The binder covered a largely hydrophobic surface of a DUF4252 domain-containing protein from unclassified Ignavibacteria: a face of β-strands, flanked by helices and edged with acidic side chains. All structures and binding effects here were predicted by a model, not measured at the bench.

Target sequence: MKYGKFLVIFIILFTFSAFAQNEYSKEPGYFNFGDLSMFEQGDGVTEVFLESNILQLVATVTEDEEPELSAMLNGLQLVKVNVFEVSDKNENGLRNKIDDLDKKLVSQKWDRIVRTKGGEEVVNVYIKTSGKKDIEGLVVTTLDKSGEAVFVNIVGIIDLKKIGKLGAKFDIPTLDKIDKQ

Starting design, a three-helix minibinder of 73 residues: QRLRFGGGRRGRRFRLYRRVFYPFLKNNPDLLPLLALLFFTTDLADNPDQSIRETIEEAREFRDAFREWRDSQ

The predicted pose of the binder on its target:
Amino acid sequence: MKYGKFLVIFIILFTFSAFAQNEYSKEPGYFNFGDLSMFEQGDGVTEVFLESNILQLVATVTEDEEPELSAMLNGLQLVKVNVFEVSDKNENGLRNKIDDLDKKLVSQKWDRIVRTKGGEEVVNVYIKTSGKKDIEGLVVTTLDKSGEAVFVNIVGIIDLKKIGKLGAKFDIPTLDKIDKQ
Amino acid sequence: QRLRFGGGRRGRRFRLYRRVFYPFLKNNPDLLPLLALLFFTTDLADNPDQSIRETIEEAREFRDAFREWRDSQ
Repeated sequence: MKYGKFLVIFIILFTFSAFAQNEYSKEPGYFNFGDLSMFEQGDGVTEVFLESNILQLVATVTEDEEPELSAMLNGLQLVKVNVFEVSDKNENGLRNKIDDLDKKLVSQKWDRIVRTKGGEEVVNVYIKTSGKKDIEGLVVTTLDKSGEAVFVNIVGIIDLKKIGKLGAKFDIPTLDKIDKQ
Repeated sequence: QRLRFGGGRRGRRFRLYRRVFYPFLKNNPDLLPLLALLFFTTDLADNPDQSIRETIEEAREFRDAFREWRDSQ
């Protein structure tokens, strides 16, 4: 009966996450990837859906050793990740989806800050900003022909000046001494 | 202190992220925390049985590998 209790907990968590996704549709940093179910037939399909409660828990655990990451996690509302194994069966569909998402992201005024062209590997990065470089959202789409396709949406306020300032503080000699060992 | 990500999915992802993002981060260093977060979340998604603390250590190694690369340029 050990797995029955874990299964029930797992089902409840998925159900709650579906309701939470509907609540995020008004957030400027949220992006709906649309239907991804046609890509789920491969092995290694993974979906991660982390809400603020879980993100804050991770932030608490990381506070002493990684205060930069902890501070960033505390500013987030949602992290959504979908991972698909790439095969000859789904590669063209995944490439077409990435291209379609690029058009939609650009049309919705996301700023494309990374784009690769052609070849076996694709990486695109988009940020949603408000005014003077506050980041409200991140989207990443990637495809490695011999590996995986990854779709990421991170929702929340990412204040790079605040994070960078904390990061510079941790680039002080203590971290450099650790890195040299 | 060496790249410790191996040849599996994590190693392939690290090499892809390094190839694409290290030159970009050289010109945009304020984005380093964002890329560390990206690595953390994708590593967690790809290794669901890995503890949160282990995932954080791998994200730290990604950040440190970038700093080492940057300093060698």

This was the initial template, and edits always refer to the binder. The first design combined F21Q, L37K, R53F and I56V. F21 had rested on target V114, V123 and V125, L37 on target M72, L76 and I154, and I56 on target T62 and E66, while R53 paired with target E65. The set was predicted to be deleterious. No reliable pose emerged, plausibly because polar groups had entered hydrophobic contacts.

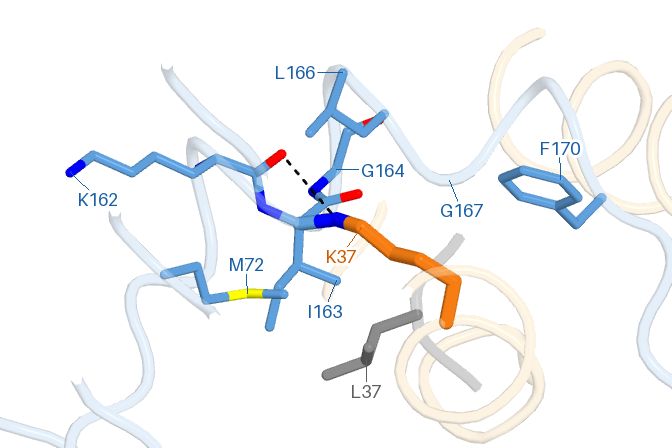
L37K near target M72, I163 and F170, with the old side chain gray, the new one orange and target residues blue. These views use one predicted model apiece and draw its polar contacts as dashes; only those that persist from model to model count as bonds in the text.

Next came L16G, L34P, I52A and R67E. L16 had touched target E121 and V123, L34 target L138 and I158, and I52 target V58; R67 had formed a salt bridge with target D171. A weaker binder was expected. The model could not place it confidently, and glycine and proline may have destabilized the helices besides removing packing.

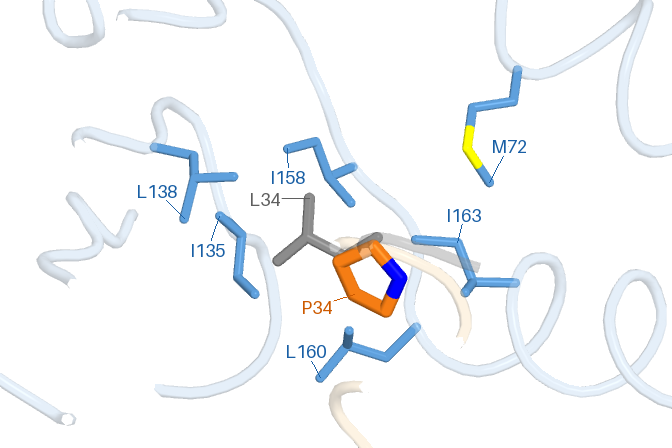
L34P beside target L138, I158 and I163.

L37Y and R63Y replaced the leucine against target M72, L76 and I154 and an arginine paired with target E66. The prediction was deleterious. With no dependable pose, I could only suspect that tyrosine was too bulky or polar for the leucine's site.

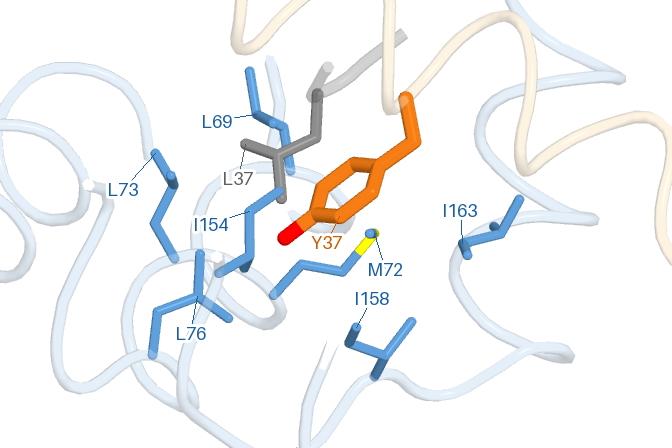
L37Y among target L69, M72, L73, L76 and I154.

L37E and R53A changed the same leucine and the arginine paired with target E65. This design was expected to bind more weakly. Its placement was uncertain; burying a carboxylate among hydrophobic side chains was a likely cost.

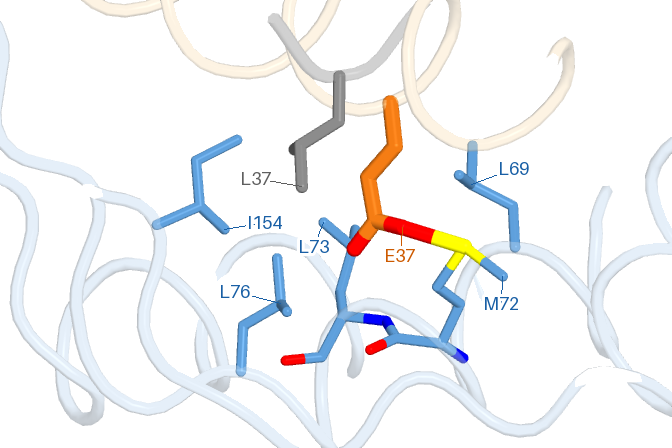
L37E with target M72, L76 and I154.

D30L and L31V altered peripheral residues: both had grazed target L160, and L31 also target I113. The pair was predicted to be deleterious. No convincing pose was found, which such light contacts did little to explain.

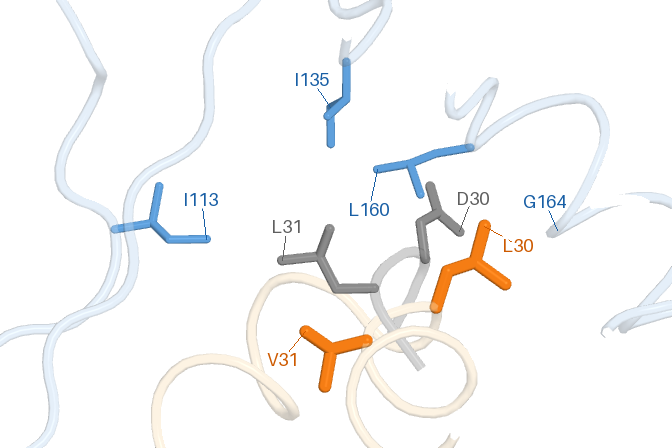
D30L and L31V, laid onto the template's pose, near target I113 and L160.

Another design carried F24I, F40W, R53K and D64A. F24 had lain on target I113 and V114, F40 had brushed target V58, R53 had paired with target E65, and D64 had no steady partner. Weaker binding was expected. The complex was too uncertain to assign blame.

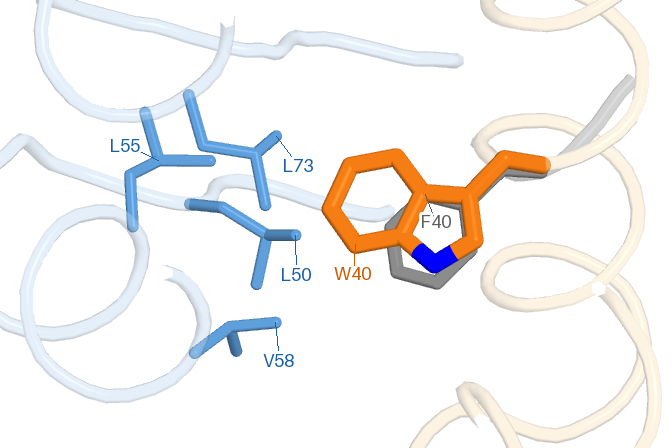
F40W near target L50, L55, V58 and L73.

L31F and T41V changed the leucine skimming target I113 and L160 and a threonine resting on target V79. Together they were predicted to be strongly beneficial, and the design became the template. F31 now packed properly on target I113 and L160, and V41 reached target V81 as well as V79. Probably the ring filled spare room while valine kept threonine's shape without burying a hydroxyl, though their contributions could not be separated.

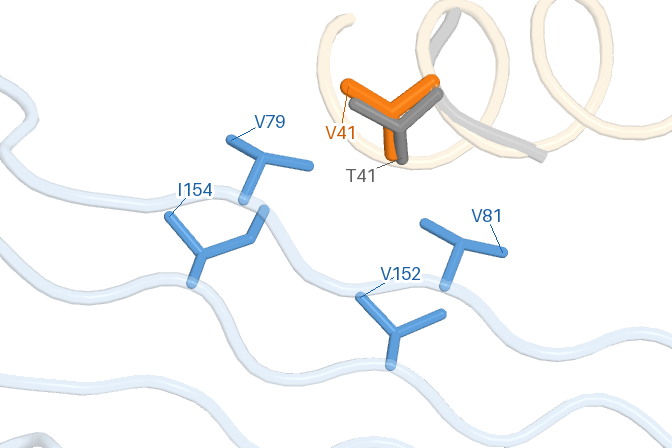
T41V beside target V79, V81, V152 and I154.

V20A and I52L followed, where V20 had touched target T116 and V123, and I52 target V58 and V61. The result was expected to be a weaker binder. The pose shifted, A20 kept only target V123, L52 kept only target V58, and binder F21 lost target V123. Both sites may have preferred their original β-branched shapes.

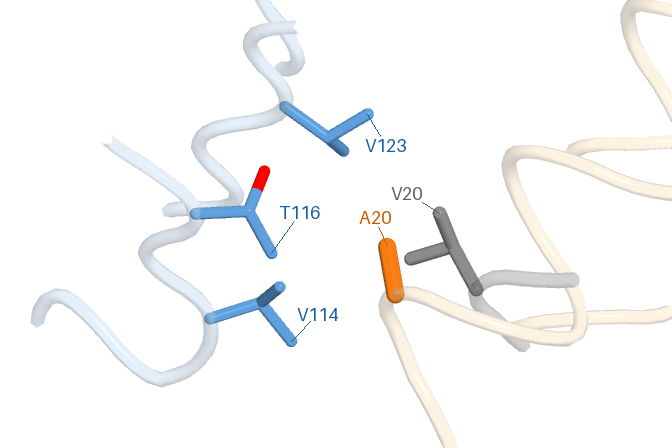
V20A with target V114, T116 and V123.

R19E and F31Y altered the arginine paired with target E121 and the ring on target I113 and L160. They were predicted to be strongly deleterious. In a shifted pose, E19 had no steady partner and Y31 only grazed target I113 and I127; binder L37 and L38 also lost packing. Charge repulsion and a hydroxyl in a hydrophobic site were both plausible causes.

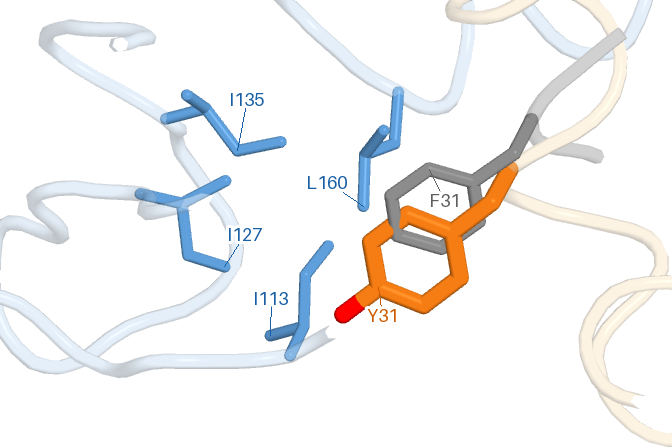
F31Y among target I113, I127, I135 and L160.

V20L and L38V exchanged side chains that had touched target T116 and V123, and target V140 and V152, respectively. A much weaker binder was expected. The pose moved, leaving L20 with target V123 and V38 with target V140. Like alanine, leucine at position 20 lost target T116, suggesting a close fit for valine.

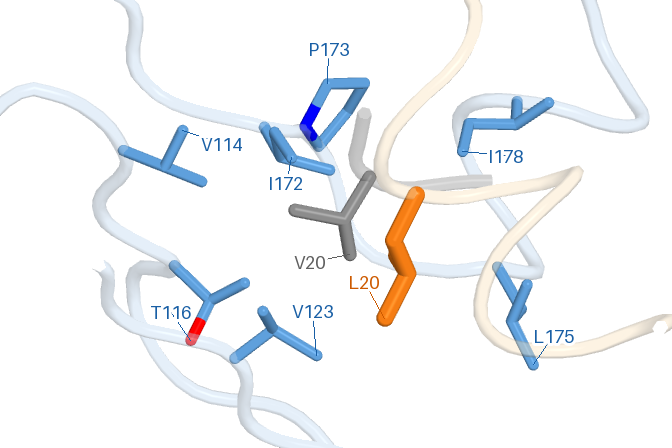
V20L near target V114, T116 and V123.

R9Y and V41M replaced an arginine paired with target E148 and the valine on target V79 and V81. The predicted effect was strongly deleterious. No trustworthy pose remained; perhaps methionine was too long, or the salt bridge was missed.

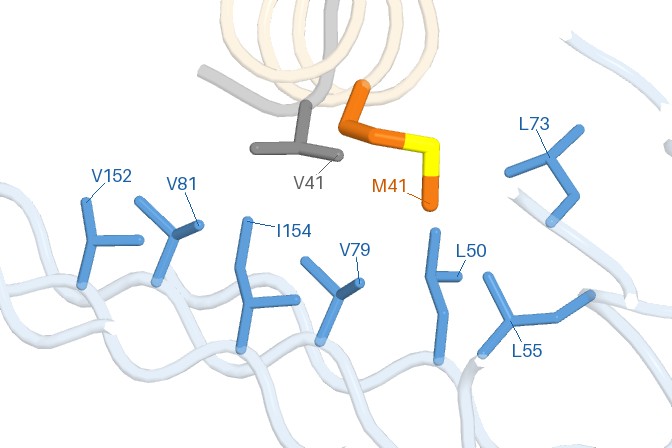
V41M among target V79, V81, V152 and I154.

F24L and R63S changed the ring on target V114 and the arginine paired with target E66. This design was expected to be a far weaker binder. L24 met target F170 instead, S63 hardly reached target E66, and binder I56 and R60 lost their packing and salt bridge there. Loosening at both sites probably contributed.

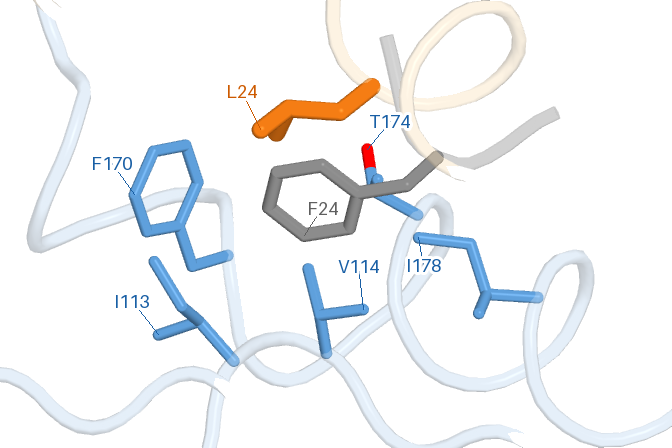
F24L near target I113, V114 and F170.

D30E, D46V, E57R and S72R came together. D30 had brushed target L160, I163 and G164, D46 had sat near the like-charged target E148, and E57 and S72 had no steady contacts. The combination was predicted to be beneficial and was carried forward. V46 packed on target V83, E30 grazed target I163 and K165, and neither arginine found a steady partner. Trading repulsion for packing at position 46 seemed the likeliest reason, although it was never tested alone.

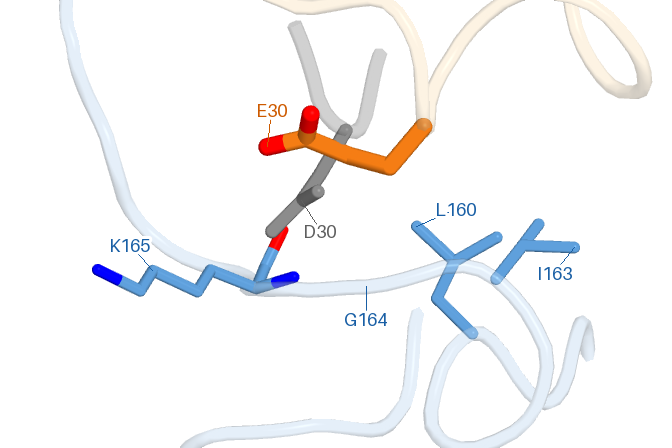
D30E near target L160, I163, G164 and K165.

G7P and R70A changed a loop glycine and a third-helix arginine, neither in steady contact with the target. The design was expected to be a weaker binder. The new residues made no steady contacts either, yet the pose shifted and binder F24, F31 and P33 lost packing while other contacts formed. Any effect was presumably indirect.

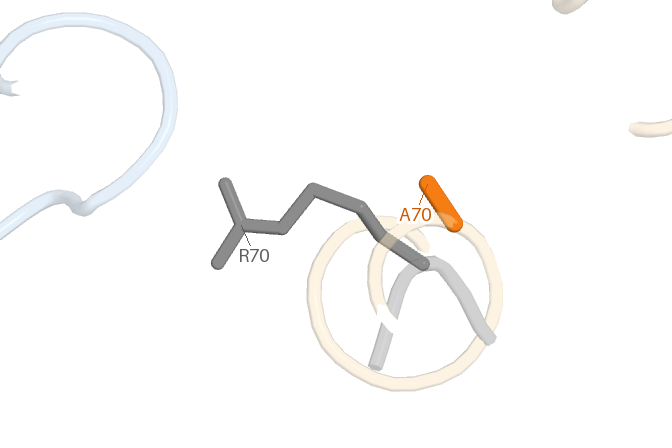
R70A, with no target residue close enough to draw.

A36Q and L38D replaced an alanine without a steady partner and the leucine on target V140 and V152. The pair was predicted to be beneficial and gave the new template. Q36 hydrogen-bonded to target E66, and D38 kept only target V140. Elsewhere, binder R12, Y17 and L37 gained contacts with target D144, T142 and I154, respectively. These gains may have outweighed the cost of an aspartate on a hydrophobic surface; the contacts did not explain why it would help.

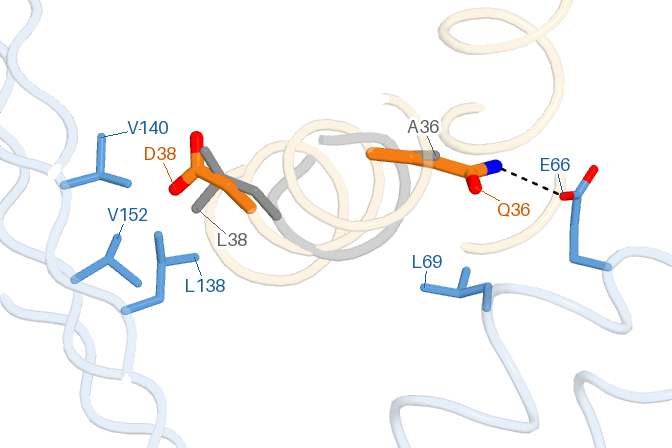
L38D and A36Q with target E66, L69, V140 and V152.

R19K, Q36D, L37Y and A59S were then combined. R19 had paired with target E121, Q36 had bonded to target E66, L37 had nestled among target L69, M72, L73, L76 and I154, and A59 had brushed target L69. Much weaker binding was expected. The pose could not be assigned with confidence, as with every replacement of L37, and D36 might also have repelled target E66.

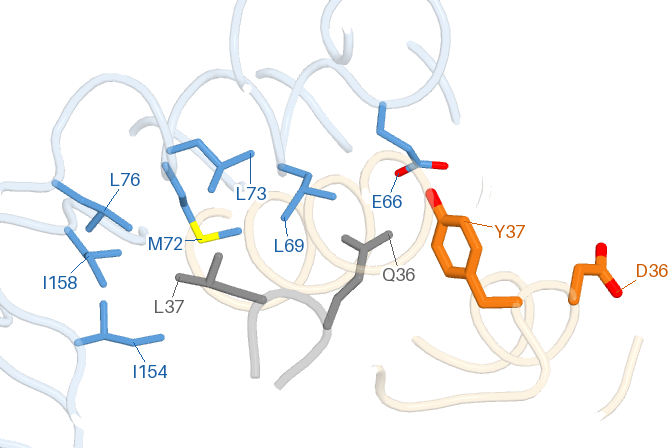
L37Y and Q36D, laid onto the template's pose, near target E66, L69, M72 and L76.

The best design overall carried D30E, L31F, A36Q, L38D, T41V, D46V, E57R and S72R. It had a confidently modelled interface and was expected to be a far stronger binder than the start.

Final sequence: QRLRFGGGRRGRRFRLYRRVFYPFLKNNPEFLPLLQLDFFVTDLAVNPDQSIRETIREAREFRDAFREWRDRQ

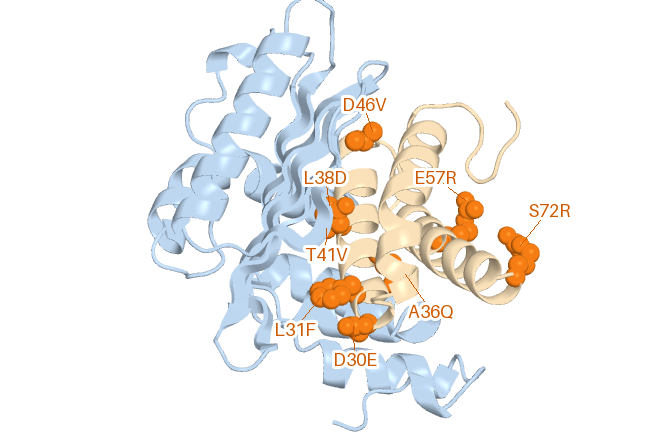
The final complex, target pale blue and binder pale orange, with side chains that differ from the start as orange spheres.

The predictions favored a closely fitted hydrophobic core, though edits always came in groups, leaving individual preferences as inferences. On the binder's second helix, that meant leucine at 37 against target L69, M72, L73 and L76, leucine at 34 on target L138 and I158, phenylalanine at 31 on target I113 and L160, and valine at 41 and 46 on the strands. Binder V20, F21 and F24 covered more of the sheet, and I52 and I56 met the target helix around V61.

At the rim, the predictions favored arginines facing acids: binder R9 and R13 at target E148, R19 at target E121 and R63 at target E66, where binder Q36 added a hydrogen bond. They argued against charge or tyrosine at 37, resizing 20, lengthening 41, helix-breaking residues, and acids facing the acidic rim. Binder D38 was a tolerated exception to the hydrophobic pattern, and not one I would generalize.